Effects of side-chain replacements in a minibinder against a Chitinophaga response regulator domain

The target is a response regulator receiver domain-containing protein from Chitinophaga.

Target sequence: MVTWQRKPYNILWVDDDPFFLHWIIPQITTTCFIIQTFEDAPTALAHLKRVHPDIVLTNLVMPHMSGLEMIAAIRCQDPHIPIVVVSNRFQDEERQAAFKAGANSFLSKAGINGEAIMTGIRPYLGQ

Starting binder sequence: PKNYKALVWNVKGKMTEEQDEIGEEINELATLMMNSEDDKEKEEYLEEIKKATKGKGFKIKVRR

Folding the sequences together gives this model.
């Protein structure tokens, strides 16, 4: 039996596709979240110097700075914060690169919905 | 009862130092709002969030 604490979880979500975010976020319904979104990795990374969310969700292919570069930058400062990749890219090479950079998990956007997001991130929010 | 399940927020473009500080306030107020058991108190926290962010470039959505 899984229980969600009543404390809202803080999610920092980086994805350069605002339509995906607008589509997926309303489907995340089973507990309370505070979700801050960013459309680019440099802006998110600057904000992460000041805040410590409960989890970071990120795409891999983004303009200016890739998600792989962002993950590595985060790991230089915080070896423990949960990082989950949410990406259309799911070839073995890309998954292995994400884990090598320091991601904890990798979710494919193929067929994704709010339940899949919740299932994929829940292990990292229970502590 | 008014059970707010999510508060989603962002700022277009790069965040200023003032916006970073307001973002921390949003997160604190939203936490208080979501943990409150009194609907009137929840609405008061939401109004505080709206006042703190008004005219400052924030986009905020709240979902029940």
């Amino acid at each position: 039996m899984v229980t969600w604490q009543r404390k809202p979880y803080n999610i920092l979500w980086v994805d350069d596709d605002p339509f995906f975010l607008h589509w997926i976020i309303p489907q995340i319904t089973t507990t309370c979240f505070i979700i801050q979104t960013f459309e680019d990795a440099p802006t998110a990374l600057a904000h992460l110097k000041r805040v410590h969310p409960d989890i970071v969700l990120t795409n891999l292919v983004m303009p200016h700075m890739s998600g792989l570069e962002m993950i590595a930058a985060i790991r230089c400062q915080d070896p423990h914060i949960p990082i989950v990749v949410v990406s259309n890219r799911f070839q073995d090479e890309e998954r292995q690169a994400a884990f090598k950079a320091g991601a904890n998990s990798f979710l494919s956007k193929a067929g994704i919905n709010g339940e899949a997001i919740m299932t994929g991130i829940r292990p990292y929010l229970g502590q | 009862p008014k059970n707010y399940k999510a508060l989603v927020w962002n700022v277009k473009g790069k965040m200023t130092e003032e916006q970073d500080e307001i973002g921390e306030e949003i997160n604190e107020l939203a936490t208080l709002m979501m943990n409150s058991e009194d609907d009137k108190e929840k609405e008061e926290y939401l109004e505080e969030i709206k006042k703190a962010t008004k005219g400052k470039g924030f986009k905020i959505k709240v979902r029940r």

All structures and binding effects here are computed estimates and would need confirming by experiment.

(1) The binder mutant carrying L7→I and R63→Q is predicted to bind the target less well than the starting design. I7 keeps the backbone hydrogen bonds to target F33 and I35. R63 lies against target P26 and hydrogen-bonds to the I28 backbone, whereas the shorter Q63 only contacts I25, which may explain the decline.

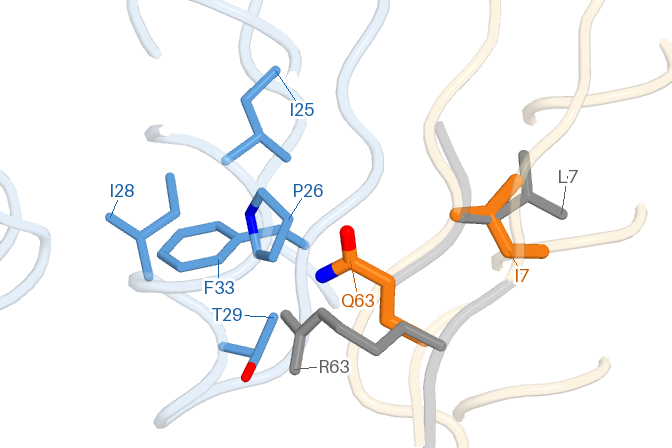
L7→I and R63→Q near target I25, P26, I28 and F33, with old side chains gray, new ones orange and target residues blue. These views use one predicted model apiece and draw its polar contacts as dashes; the discussion ignores those that don't recur across predictions.

(2) M34→Y is classed as strongly reducing predicted affinity. M34, on the binder's first helix, nestles against target P8, C32 and I34, but the mutant cannot be placed reliably. A rigid, polar-tipped ring probably suits this patch less than flexible methionine.

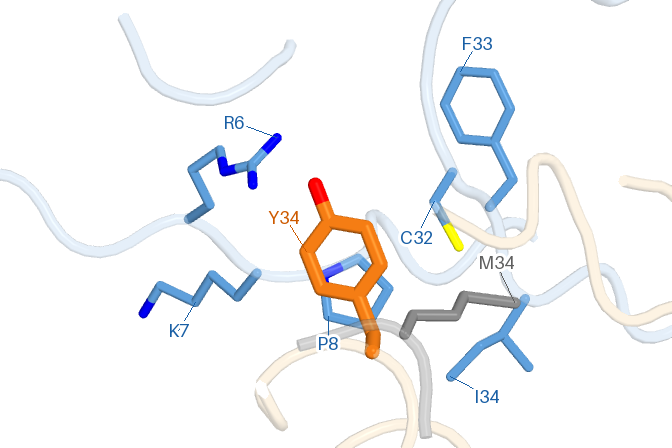
M34→Y near target P8, C32 and I34.

(3) The expectation is that W9→Y with N35→Y greatly weakens binding. On the binder's first strand, Y9 keeps tryptophan's backbone bonds to target I35 and T37 and adds a hydrogen bond to Q36. Y35 adds bonds to the backbone of target R6 and K7. These gains leave the loss unexplained.

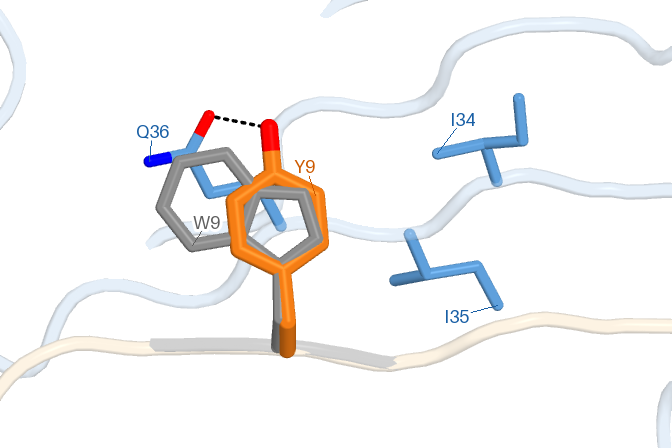
W9→Y near target I34, I35 and Q36.

(4) Once N35→D, E37→L and R63→A are introduced, the modelled interaction weakens sharply, and its geometry becomes uncertain. N35 originally touches target K7, while binder E37 has no stable partner. Alanine cannot reproduce the reach of R63 to target P26 and I28, although any of the replacements could be responsible.

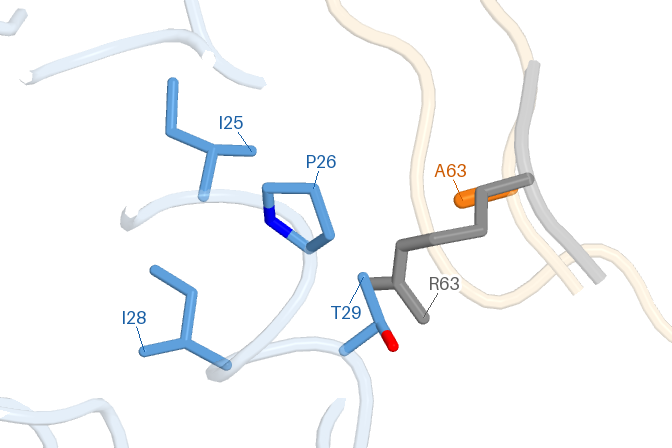
R63→A near target P26 and I28.

(5) The mutant with L7→Y and V8→K is predicted to bind far worse and has no dependable binding arrangement. Both positions lie in the strand that pairs with the target. V8 rests on target I25 and I35, a hydrophobic surface where a lysine charge would plausibly be costly.

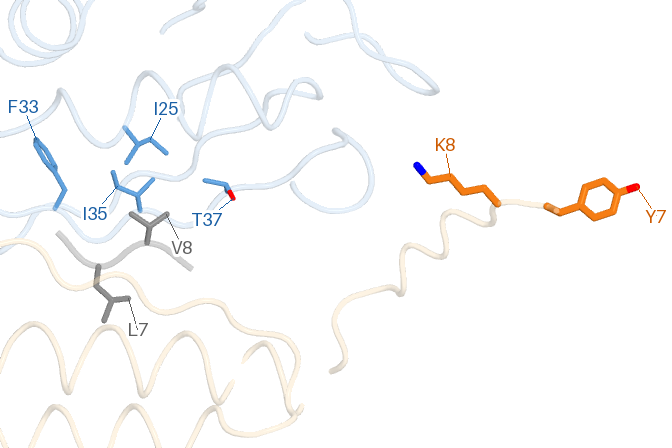
L7→Y and V8→K laid onto the earlier pose, near target I25, F33 and I35.

(6) For D20→L with E37→M, the computed effect is a large loss of affinity, with no clear docking position. D20, on the first helix, hydrogen-bonds to target H47 and lies against R50. Leucine offers neither a hydrogen-bond acceptor nor a complementary charge, making it the likelier cause.

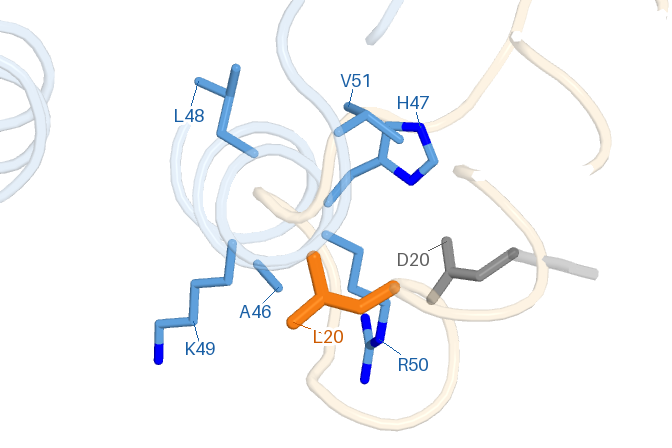
D20→L laid onto the earlier pose, near target H47 and R50.

(7) E17→M with D20→T is expected to weaken binding greatly. Binder position 17 makes no lasting contact in either form, and T20 only grazes target H47, R50 and V51. The binder also shifts: K5 and L7 lose their backbone pairing, and V8 pairs with target F33 instead. Together with mutant 6, this suggests a need for aspartate at position 20.

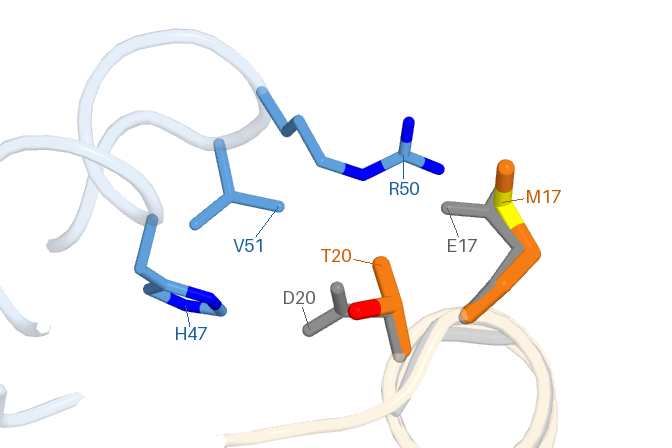
D20→T and E17→M with target H47, R50 and V51, the old binder laid onto the new pose.

(8) With L7→V and R64→Q in place, the predicted interaction strengthens. V7 preserves the backbone bonds to target F33 and I35, and the terminal residue remains without a steady partner. Binder N27 newly contacts target I34, but the source of the gain is unclear. This mutant replaces the starting sequence as the best design so far.

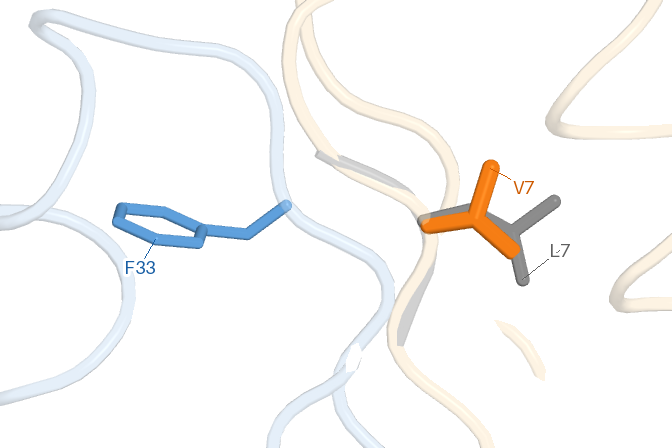
L7→V beside target F33.

(9) The W9→T mutant is predicted to bind far worse than the best design so far. W9 pairs through its backbone with target I35 and T37 and lays its side chain against Q36. With threonine no trustworthy complex emerges, perhaps because the broad indole surface is missing.

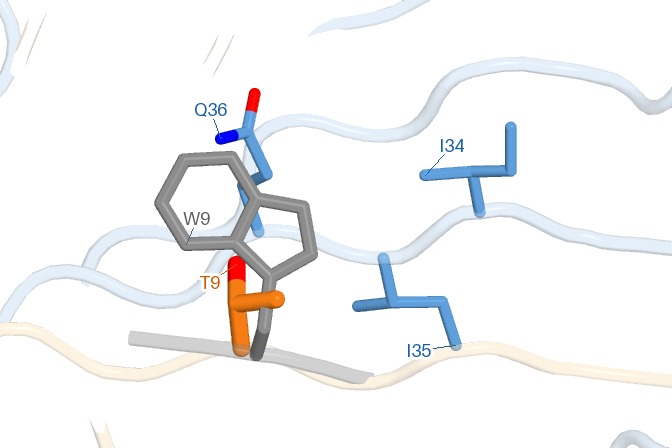
W9→T near target I34, I35 and Q36.

(10) N35→M is classed as roughly neutral for predicted affinity and is not retained. At the end of the first helix, N35 only brushes target R6, K7 and P8, whereas methionine settles against K7. Lost contacts of binder N27, M34 and R63 with target I34, C32 and P26, respectively, may offset this.

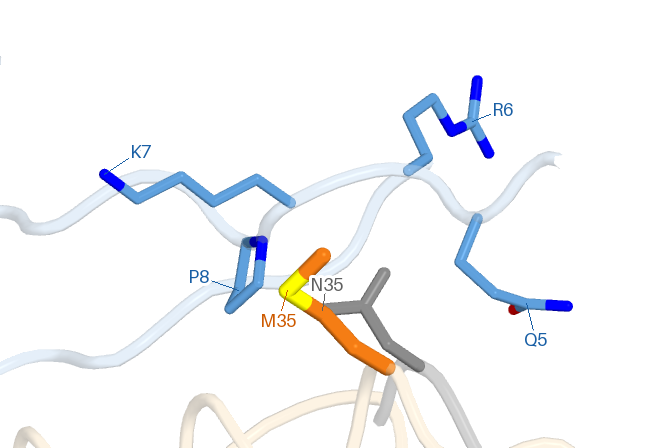
N35→M near target R6, K7 and P8.

(11) The expectation for W9→M is much weaker binding. The placement becomes unreliable, so a flexible hydrophobic chain apparently cannot stand in for tryptophan beside target Q36. Given the threonine and tyrosine mutants, the size and shape of the indole probably matter.

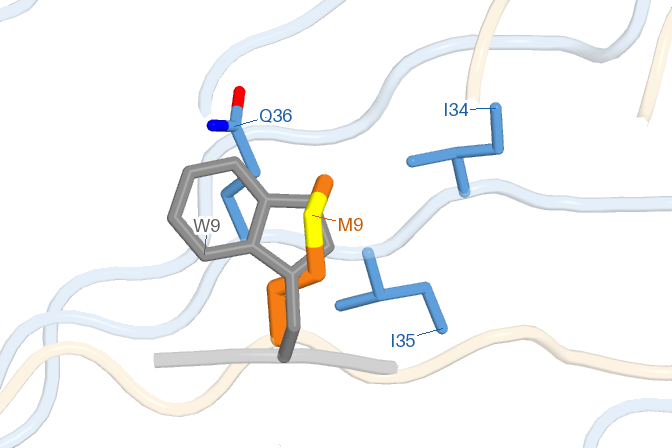
W9→M near target I34, I35 and Q36.

(12) Once A6→Q, V7→L and N35→M are introduced, the modelled interaction strengthens. A6 scarcely reaches target F33, but Q6 hydrogen-bonds to the backbone of I25 and I28 and contacts I25, T29 and I35. L7 keeps the strand pairing, and M35 meets target K7. Since N35→M alone is about neutral, Q6 is a plausible contributor, though it is not isolated. All three replacements enter the best design so far.

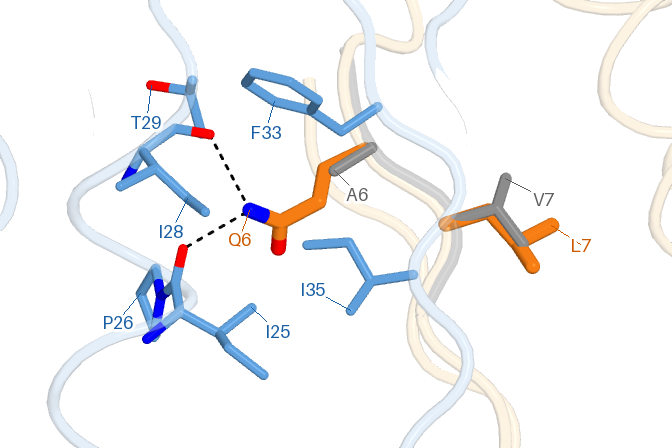
A6→Q and V7→L near target I25, I28, T29, F33 and I35.

(13) The mutant combining K5→S, S36→N and E37→M is predicted to bind far worse, without a well-defined complex. Binder S36 has no regular partner, but K5 lies along target T29, and E37 now forms a salt bridge with target R6. Shortening the lysine, removing the acid, or both could account for the loss.

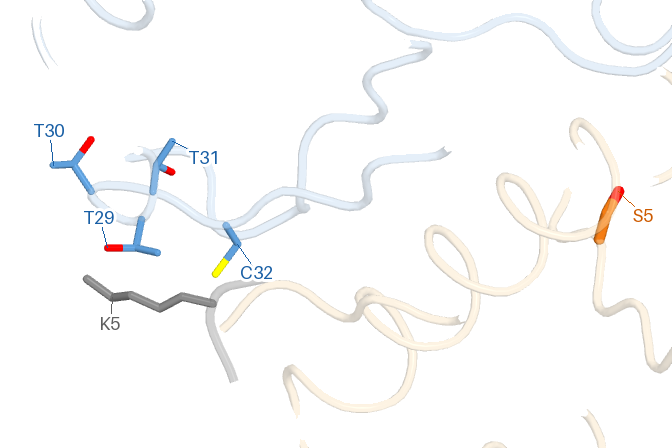
K5→S laid onto the earlier pose, near target T29, T30 and T31.

(14) Q6→L is classed as enhancing predicted affinity and gives a new best design so far. Leucine gives up glutamine's side-chain hydrogen bonds, sits against target C32 and pairs through its backbone with F33. The strand slides into a new register: binder K5 and L7 lose their backbone bonds, K5 reaches target T30 and T31, and L7 meets I25. Better hydrophobic packing may explain the gain. A shift alone is evidently insufficient, as mutant 7 moves similarly.

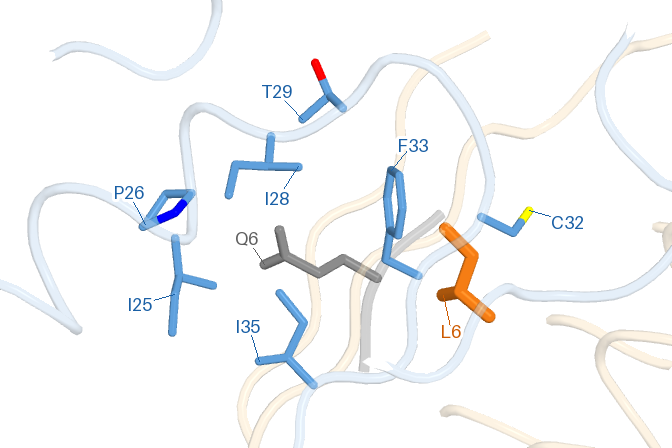
Q6→L near target I25, I28, C32 and F33.

(15) N27→D is expected to leave binding essentially unchanged and is not carried forward. Both helix side chains hydrogen-bond to target N10 and contact I34, so their similar shape seems to matter more than charge. A new backbone bond between binder K14 and target T37 brings no evident benefit.

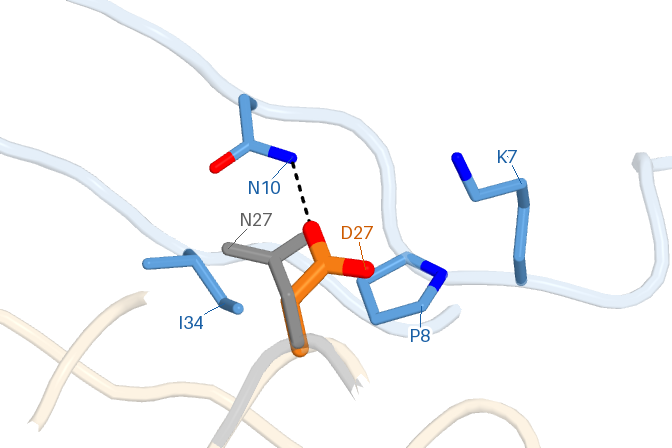
N27→D near target N10 and I34.

(16) With V11→E and M33→F, the predicted interaction weakens markedly. Binder V11, in a loop, and M33, in the first helix, make only faint contact with target H22 and C32, respectively, and neither new side chain finds a stable partner. Binder M34 loses its backbone bond to target R6, while L7 and G13 gain contacts. These small changes do not readily explain so large a decline.

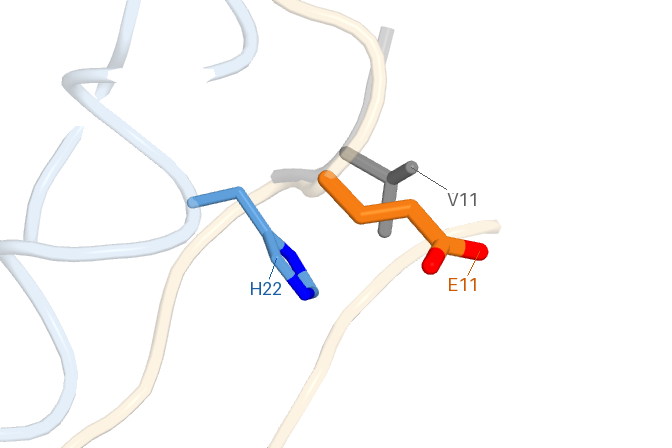
V11→E near target H22.

(17) The mutant bearing L7→F, W9→I and V11→N is predicted to bind much worse, and its position on the target is unresolved. In the new register, binder L7 and W9 both cover target I25, P26 and I35, with V11 at the margin near H22. Enlarging one hydrophobic side chain and shrinking the other probably spoils this shared fit.

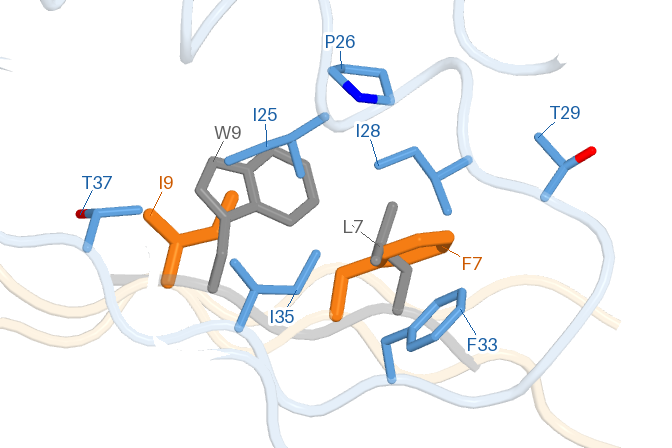
L7→F and W9→I near target I25, P26 and I35.

(18) For L6→Q with M34→F, the computed effect is reduced affinity. Q6 regains its bonds to the backbone of target I25 and I28, and the earlier strand register returns. F34 contacts target P8, C32 and I34 but lacks methionine's contacts with R6 and K7. The result agrees with the preference for leucine in mutant 14, leaving the share of F34 uncertain.

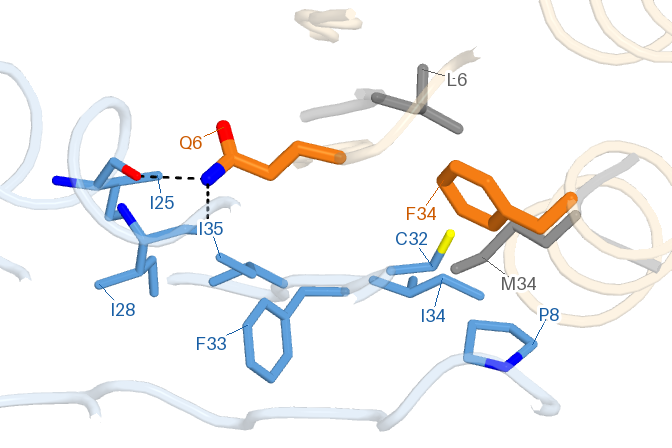
M34→F and L6→Q with target P8, I25, I28, C32 and I34, the old binder laid onto the new pose.

(19) L6→E, K12→R and G13→Q together are expected to weaken binding greatly, and no reliable complex is obtained. Glutamate puts a charge where leucine meets target C32. In the binder's loop, K12 hardly touches target E39, but G13 bonds to its backbone and may need glycine's flexibility. These effects cannot be separated.

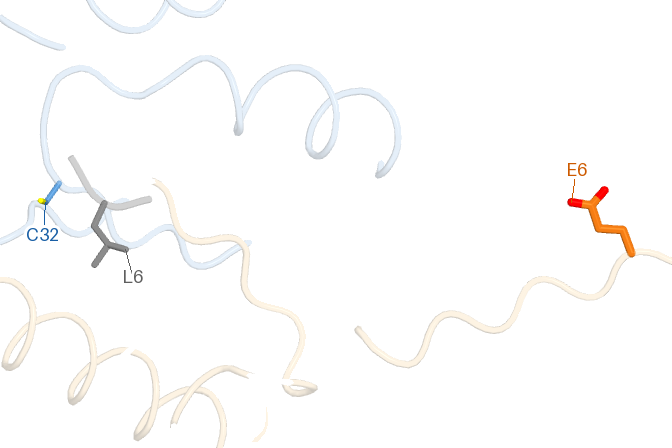
L6→E laid onto the earlier pose, beside target C32.

The best design overall is mutant 14, which carries A6→L, N35→M and R64→Q relative to the start. It is predicted to bind far better than the starting design, with a confidently modelled interface.

Final binder sequence: PKNYKLLVWNVKGKMTEEQDEIGEEINELATLMMMSEDDKEKEEYLEEIKKATKGKGFKIKVRQ

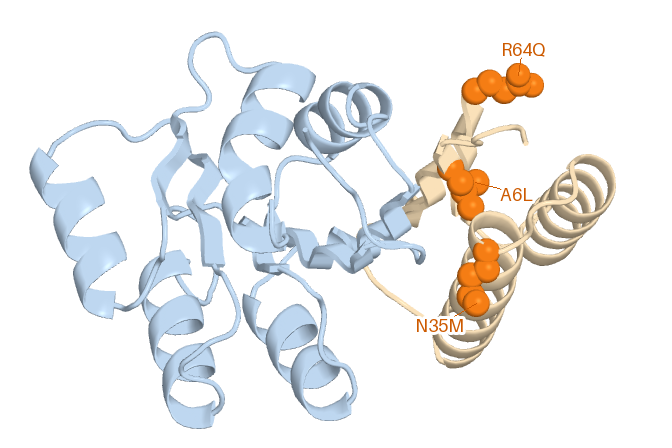
The final complex, with the target pale blue, the binder pale orange and side chains that differ from the start as orange spheres.

The predictions favor a binder strand that pairs with target F33, I35 and T37 through L6, V8 and N10, extended by G13 against target E39. Leucine is preferred at position 6, beside target C32, while L7 and W9 cover the hydrophobic patch of target I25, P26 and I35. The long side chains of binder K5, K61 and R63 gather around target T29.

Along the helix, the predictions favor aspartate at position 20 for target H47 and R50, either asparagine or aspartate at 27 for target N10, and methionine at 34 for target R6, K7, P8 and C32. They disfavor replacing W9 or placing an aromatic ring at 34. On the less direct evidence of combined replacements, they also argue against charges at 6 or 8, loss of the acid at 20, and shorter side chains at 5 or 63. Added hydrogen bonds alone do not reliably improve predicted binding.